Client: The target is an ACT domain-containing protein from an Actinomycetes bacterium: MTIDPTASTTASVVEVYADDEVGRFARIAMILSGEGVDVTAARATTIGDRIVDVFYVQINGEKIEASEDVAELRHAIIDGLEDS

The starting antibody Fv is: VH: EVQLVESGGGLVQPKGSLKLSCAASGFTFSKSSMNWVRQAPGKGLEWVARIKIKEYNYVTYYADSVKDRFTISRDDSQSMLYLQMNNLKTEDTAMYYCVRNPLVYWGQGTSVTVSS VL: DIQMTQSPASLSASVGETVTITCRASGNVGRNVAWFQQKQGKSPQLLVYNANNLADGVPSRFSGSGSGTQYSLKINSLQPEDFGSYYCQHVGRDLRTFGGGTKLEIK

Structure prediction before any mutation:
Amino acid sequence: MTIDPTASTTASVVEVYADDEVGRFARIAMILSGEGVDVTAARATTIGDRIVDVFYVQINGEKIEASEDVAELRHAIIDGLEDS
Amino acid sequence: EVQLVESGGGLVQPKGSLKLSCAASGFTFSKSSMNWVRQAPGKGLEWVARIKIKEYNYVTYYADSVKDRFTISRDDSQSMLYLQMNNLKTEDTAMYYCVRNPLVYWGQGTSVTVSS
Amino acid sequence: DIQMTQSPASLSASVGETVTITCRASGNVGRNVAWFQQKQGKSPQLLVYNANNLADGVPSRFSGSGSGTQYSLKINSLQPEDFGSYYCQHVGRDLRTFGGGTKLEIK
């Protein structure tokens, strides 16, 4: 899982590399929404031979730049996916 | 299956105290941020309080209407959420719901009536 | 704190009609708006998160939209089970705020 504030001029990019399962995409989007994060766009794509869920996100209309926010979102996604 | 069961409601006089409980099962309670939401009779929903997990030092947030009177807390070893309500007022009369973040899972509620 | 002003407060409609409920935020909420349905005597259920995403199991006749300070929930082709109360909610980083609700009744 990566968060790249430089991948877009208006949003941060969250990439999740994992074995795909039914409902993972929606689960990640709901986890982010429950943290007050706006998922402005999302898609599943292929990078190499892996399926990657890609989320474009903002907090209060801005890119995610605070390291505290990045850490909290990372933990929320990991914990939410493990609790499945 | 996720289950949230509230208890501890009842009839209480103004300025009294009451402690609500919520028993959680079917998920890893210690990894979930939790909320209390209330609904006065015939009225809409009002968010009351939120508590985060141990990794975030159990940080708490309160609606202005209950700040300094209510305390949200949790016991992760017993999978329990609590709401201590002090200095109760008649406007605190409501059904109180235990709610798991991201707000998909709601308990059935426990009723609190504050009346002389 | 963000205030959510929901309208209308009540609405009468017939099965098969299309209705729209609106919610205005007192400031930009970054599309962090959820919608809930509550049947009489029951706990609320999540319908929409992040302004326009349907929760699991929610029929496609429901849709959410909006940006900035204006948000809407649309229900196409009303069914008997859709009557009840509806609430918008701002889902902030720390705090939550519900709108005043809309009671949807059968005409």

Where is the site?

Consultant: It spans the target's helix around Met30 and Glu35, a strand carrying Asp38, and an acidic stretch from Asp69 to Asp83. Numbering is sequential along each chain, and residues without a heavy-chain or light-chain label are the target's. Every structure and binding effect here is computed, not measured. Each step is compared with the incumbent, the best design so far.

Client: Does heavy-chain E55G favour or disfavour binding?

Consultant: Neither, as predicted. In CDR-H2, the glutamate only grazes His75 and glycine makes no lasting contact, so little seems at stake. The starting design stays.

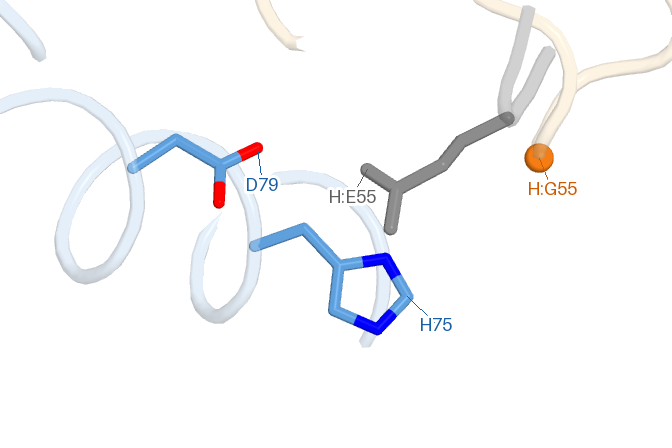
Heavy-chain E55G near His75 and Asp79, with the old side chain gray, the new orange and target residues blue. Throughout, dashed lines are the polar contacts of just the one model drawn; the description keeps to bonds found in a majority of the models.

Client: Does heavy-chain Y56F gain or lose affinity?

Consultant: It gains predicted affinity and becomes the incumbent. The CDR-H2 tyrosine hydrogen-bonds to His75 and the Glu72 backbone, whereas phenylalanine lies against Ala71, Glu72 and His75. This helical surface seems to value ring packing over a hydroxyl.

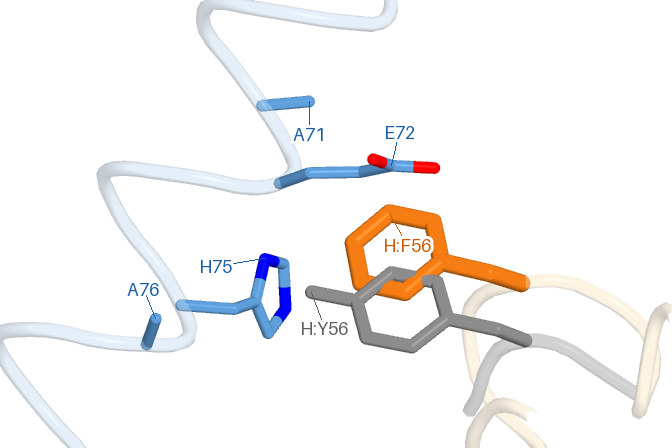
Heavy-chain Y56F with Ala71, Glu72, His75 and Ala76.

Client: What does heavy-chain F56S do to the complex?

Consultant: It weakens the modelled complex. Serine hydrogen-bonds to Glu72 but gives up the ring's packing, apparently a poor exchange. Heavy-chain Phe56 stays.

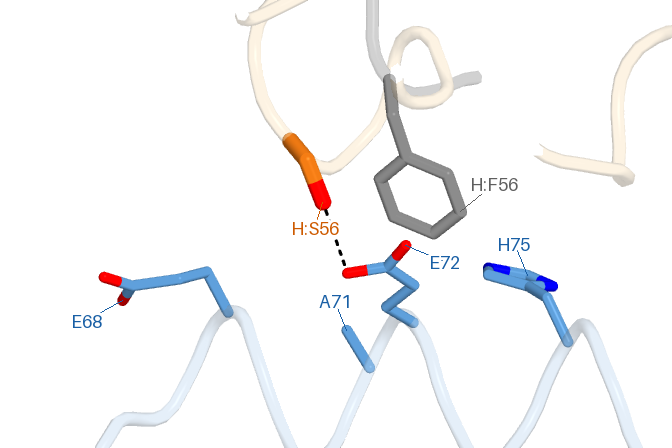
Heavy-chain F56S with Glu68, Ala71, Glu72 and His75.

Client: Do heavy-chain F56Y and light-chain G30A and N50S together improve or spoil binding?

Consultant: They tend to spoil predicted binding and are dropped. Tyrosine undoes the earlier gain. Alanine rests on Asp38, but serine in CDR-L2 bonds only to Ser33, where asparagine also reaches Asp38 and the Val39 backbone. The blame may be shared.

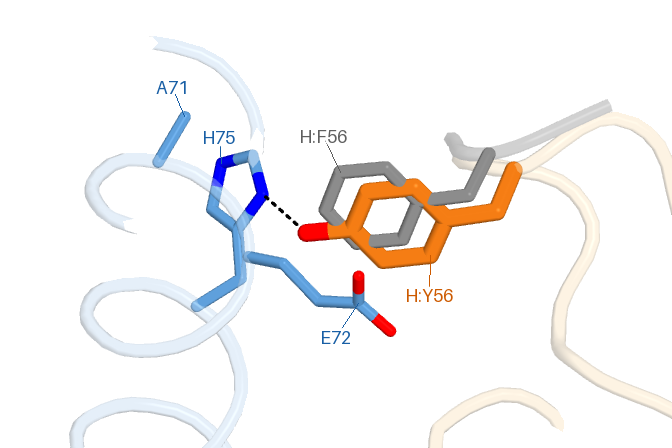
Heavy-chain F56Y with Ala71, Glu72 and His75.

Client: Does heavy-chain S33K favour binding?

Consultant: It does in the prediction, making a new incumbent. The CDR-H1 serine has no lasting contact, while lysine reaches Glu35 and Glu72 and forms salt bridges. Heavy-chain Arg50 loses its bridge to Glu35, but a long, positive side chain between these acids appears worth it.

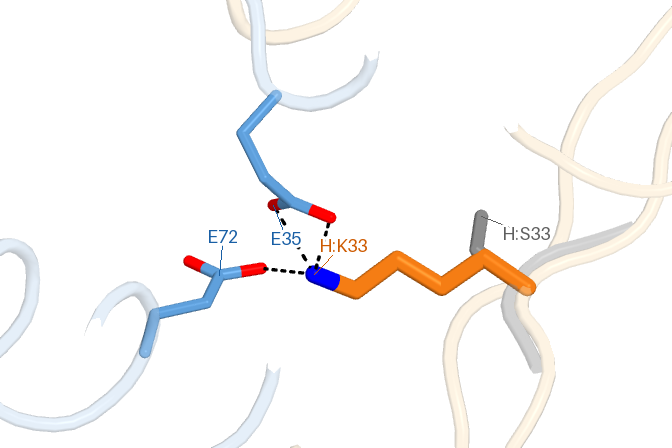
Heavy-chain S33K with Glu35 and Glu72.

Client: Do light-chain G30R, N50I and R96M gain or lose affinity?

Consultant: Neither; predicted affinity is about the same, so the incumbent stands. The new arginine lies against Asp38, Asn60 and Gly61. Isoleucine trades hydrogen bonds for packing on Ala29, Ser33 and Val39, and methionine forfeits a bond to the Gly34 backbone. Gains and losses may cancel.

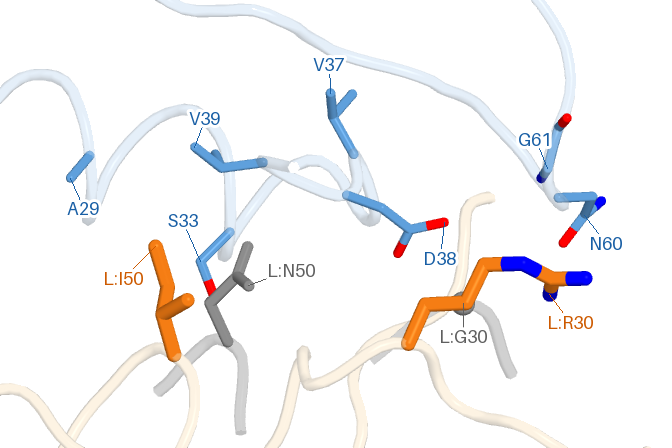
Light-chain N50I and G30R with Ala29, Ser33, Asp38, Val39, Asn60 and Gly61.

Client: What does light-chain N50K do to the complex?

Consultant: It is predicted to weaken it and is dropped. Lysine touches Ser33 and Val39 and bonds to the Val37 backbone, but asparagine's hydrogen bonds go, as does light-chain Arg31's salt bridge with Asp38. A nearby acid evidently does not guarantee that lysine helps.

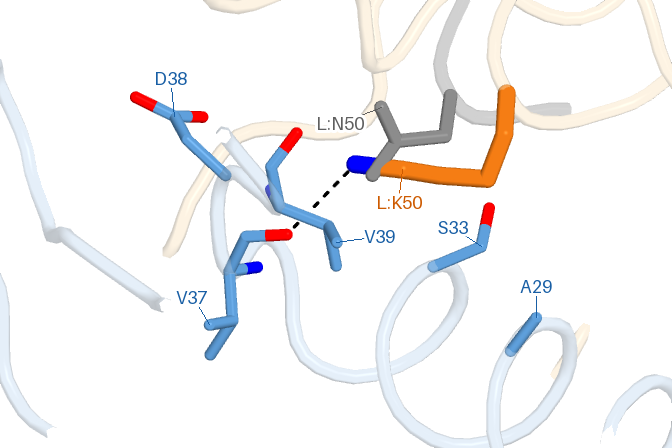
Light-chain N50K with Ala29, Ser33, Val37, Asp38 and Val39.

Client: Do heavy-chain T28R and K52Y with light-chain G92H improve or spoil binding?

Consultant: They tend to spoil it in the model, so none is kept. Arginine replaces threonine's hydrogen bond to Asp83 with salt bridges to Glu82 and Asp83. However, heavy-chain Lys31 loses its bridge to Glu82, and both tyrosine and heavy-chain Lys33 are left without one to Glu72. Histidine, like glycine, hardly touches the target. The lost charge pairs may outweigh the new.

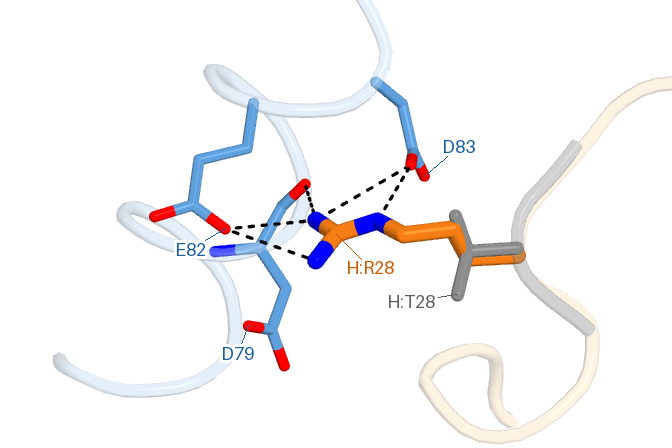
Heavy-chain T28R with Asp79, Glu82 and Asp83.

Client: Do heavy-chain K31D and E55S with light-chain N50T favour binding?

Consultant: They are predicted to disfavour it, and the incumbent stays. Aspartate gives up lysine's bridge to Glu82 and puts a negative charge beside Asp79. Threonine loses asparagine's hydrogen bonds, while serine gives up only a glancing contact with His75. Repulsion and lost bonds are both plausible causes.

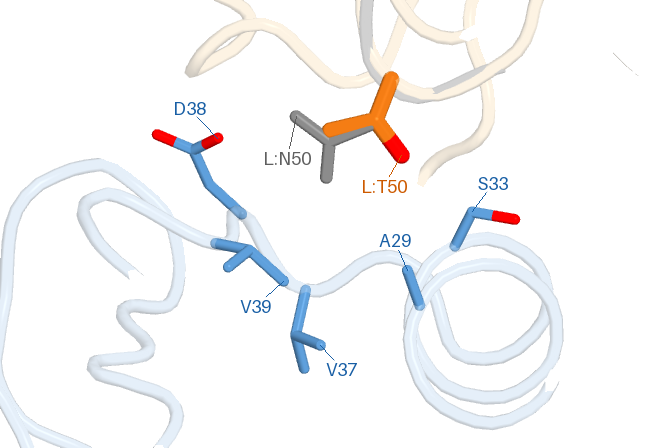
Light-chain N50T with Ala29, Ser33, Val37, Asp38 and Val39.

Client: Does light-chain R31K gain or lose affinity?

Consultant: Computed affinity is essentially unchanged, so it is not adopted here. The CDR-L1 arginine bridges to Asp38 and bonds to the Val39 backbone; lysine holds Asp38 only through its own backbone. That salt bridge seems dispensable.

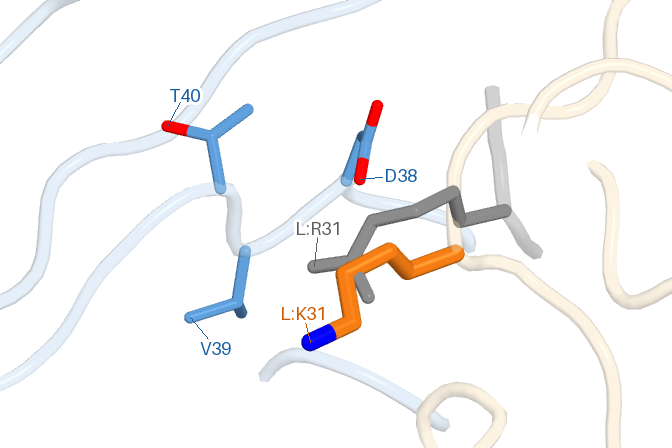
Light-chain R31K with Asp38, Val39 and Thr40.

Client: What does heavy-chain F27W do to the complex?

Consultant: Nothing notable is predicted, and the incumbent stands. Either ring merely brushes Asp83 from CDR-H1, so the extra bulk finds nothing to grip.

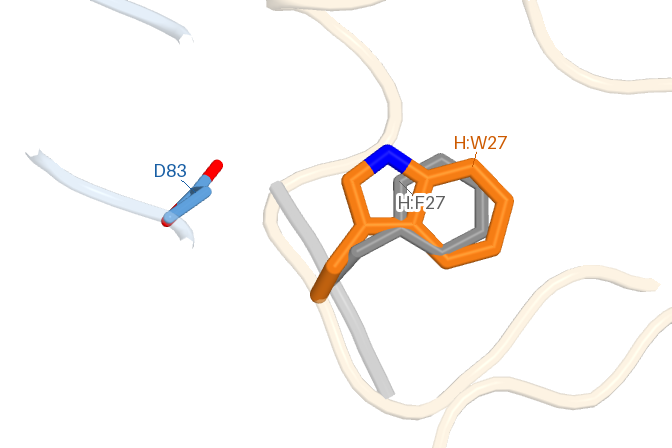
Heavy-chain F27W with Asp83.

Client: Does light-chain R93W improve or spoil binding?

Consultant: It seems to do neither in the model and is not kept. The CDR-L3 arginine forms salt bridges with Glu35, Asp69 and Glu72 and leans on Ile59. Tryptophan packs against all of these and Val37, so broad contact can apparently replace charge.

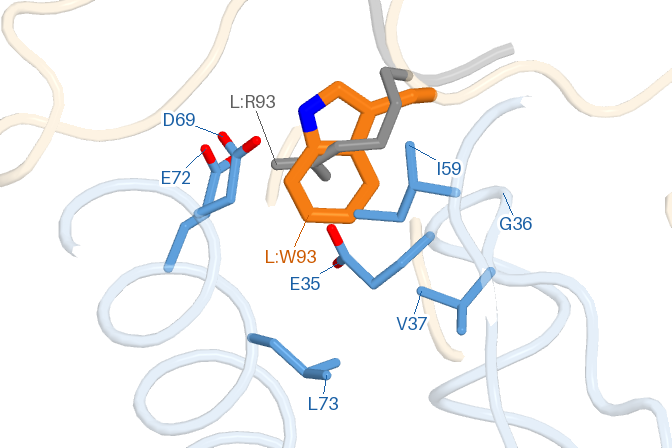
Light-chain R93W with Glu35, Val37, Ile59, Asp69 and Glu72.

Client: Does light-chain Y49R favour binding?

Consultant: It strongly disfavours predicted binding and is dropped. Both side chains at this framework position lie against Ala29, Met30 and Ser33, but tyrosine's bond to the Ala26 backbone goes, and heavy-chain Pro102 leaves Met30. A flat ring probably suits this largely nonpolar patch better than a flexible, charged chain.

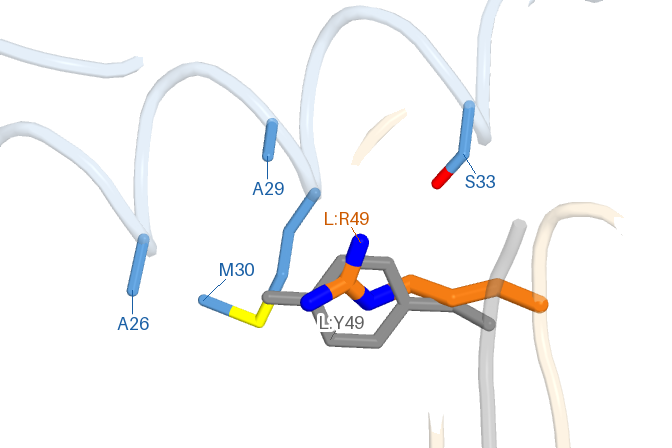
Light-chain Y49R with Ala26, Ala29, Met30 and Ser33.

Client: Does light-chain R93G gain or lose affinity?

Consultant: It loses much predicted affinity, so arginine stays. Glycine only skims Glu35 and Gly36, offering neither salt bridges nor tryptophan's packing. Light-chain Asp94 also ends up near Glu72, which may add repulsion.

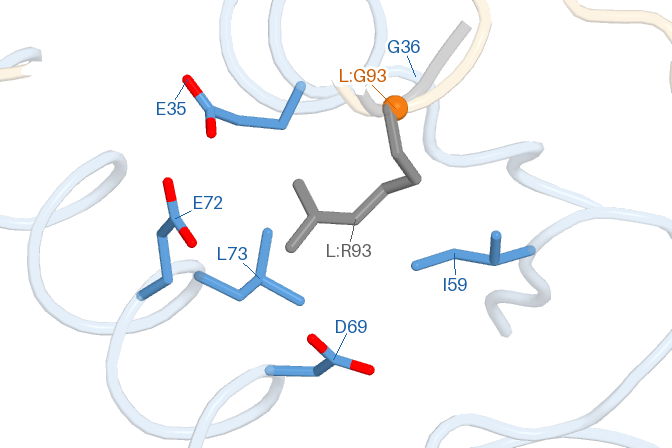
Light-chain R93G with Glu35, Gly36, Ile59, Asp69 and Glu72.

Client: What does heavy-chain P102A do to the complex?

Consultant: Nothing notable in the prediction, and proline is retained. Alanine loses the CDR-H3 proline's contact with Met30, but heavy-chain Leu103 settles against Arg27 and Ile31, perhaps compensating.

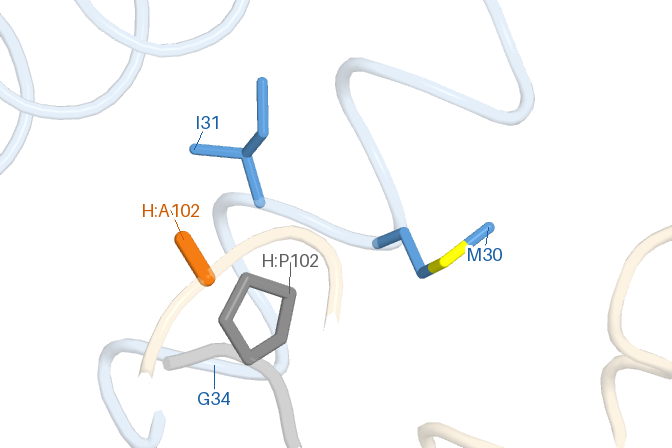
Heavy-chain P102A with Met30, Ile31 and Gly34.

Client: Does light-chain R93D improve or spoil binding?

Consultant: It badly spoils predicted binding and is dropped. No reliable pose emerges, so new contacts cannot be described. An acid facing Glu35, Asp69 and Glu72 would presumably be repelled where arginine is attracted.

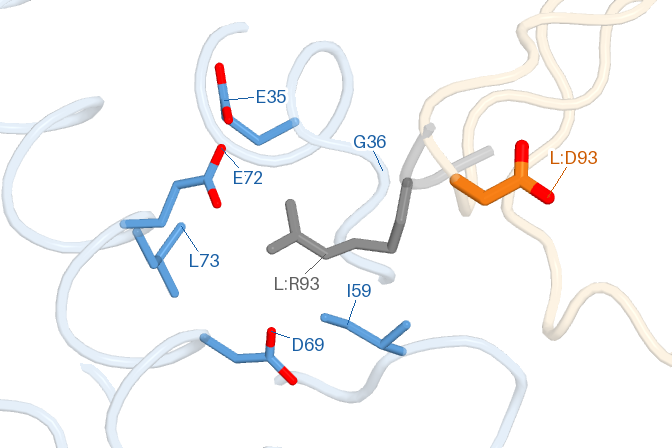
Light-chain R93D with Glu35, Ile59, Asp69 and Glu72.

Client: Do heavy-chain L103F and light-chain R31K and N32T favour binding?

Consultant: They are predicted to favour it, and all enter the incumbent. Phenylalanine, like leucine, has no lasting target contact. Lysine again bonds to Asp38 through its backbone, and threonine rests on Asp38 in place of asparagine's bonds to the Gly36 and Asp38 backbones. Heavy-chain Pro102 gains contact with Gly34. These contacts do not clearly explain the gain, and no single edit earns the credit; light-chain R31K alone is neutral.

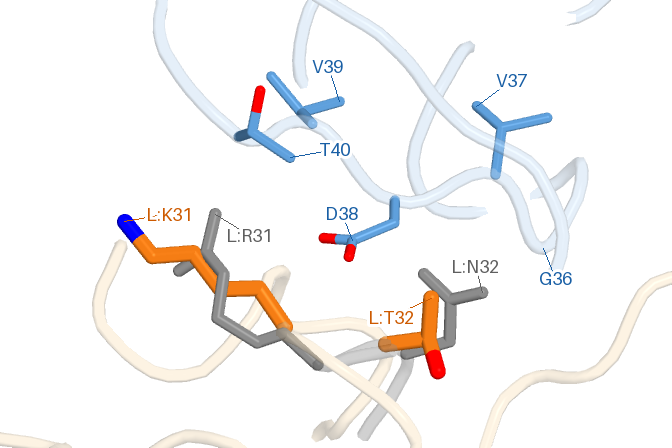
Light-chain N32T and R31K with Gly36, Val37, Asp38, Val39 and Thr40.

Client: Do heavy-chain P102T and light-chain Y49L and G92N gain or lose affinity?

Consultant: They lose a great deal of predicted affinity and are dropped. Threonine keeps Met30 but not Gly34, and asparagine merely brushes Asn60. Leucine touches the same residues as tyrosine, yet light-chain Leu46 leaves Met30 and heavy-chain Asn101 leaves Gly34. Losing the ring is a suspect, as with light-chain Y49R, but is not isolated here.

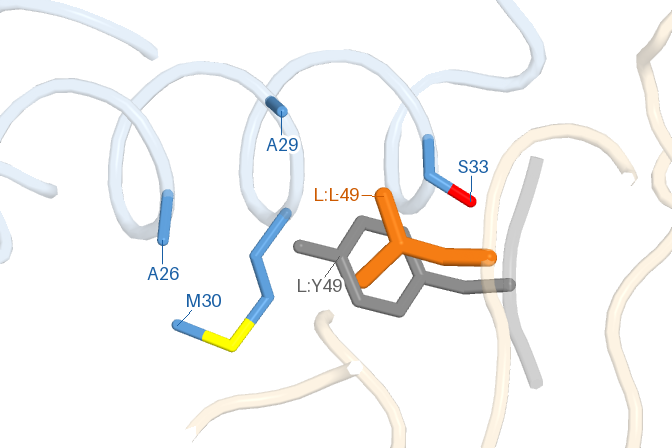
Light-chain Y49L with Ala26, Ala29, Met30 and Ser33.

Client: Which design is best overall?

Consultant: The one carrying heavy-chain S33K, Y56F and L103F with light-chain R31K and N32T. It is predicted to bind far better than the start, with moderate confidence in the modelled interface: VH: EVQLVESGGGLVQPKGSLKLSCAASGFTFSKSKMNWVRQAPGKGLEWVARIKIKEFNYVTYYADSVKDRFTISRDDSQSMLYLQMNNLKTEDTAMYYCVRNPFVYWGQGTSVTVSS VL: DIQMTQSPASLSASVGETVTITCRASGNVGKTVAWFQQKQGKSPQLLVYNANNLADGVPSRFSGSGSGTQYSLKINSLQPEDFGSYYCQHVGRDLRTFGGGTKLEIK

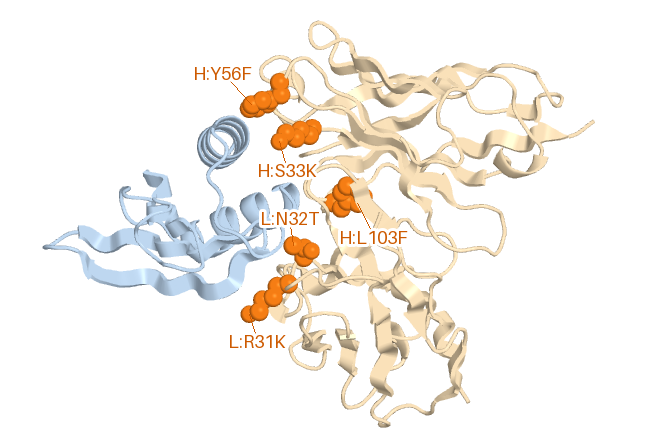
The whole final complex, with the target pale blue, the binder pale orange and side chains that differ from the start as orange spheres.

Client: What does this target want from a binder?

Consultant: The predictions favour positive side chains facing its acids: heavy-chain Lys33 and light-chain Arg93 at the cluster around Glu35 and Glu72, with tryptophan an acceptable substitute for the latter. Heavy-chain Lys52, Lys31 and Arg100 also pair with Glu72, Glu82 and Asp83, though none is tested alone.

They favour aromatic rings on the helices, with heavy-chain Phe56 against Glu72 and His75 and light-chain Tyr49 over Ala29, Met30 and Ser33. Asparagine remains the safest choice at light-chain 50, while heavy-chain 27, 55 and 102 and light-chain 31 each tolerate the substitution tried alone.

They argue against glycine or aspartate at light-chain 93, serine at heavy-chain 56, and probably an acid at heavy-chain 31. Nor do they reward positive charge everywhere: arginine at light-chain 49 and lysine at light-chain 50 both lower predicted binding.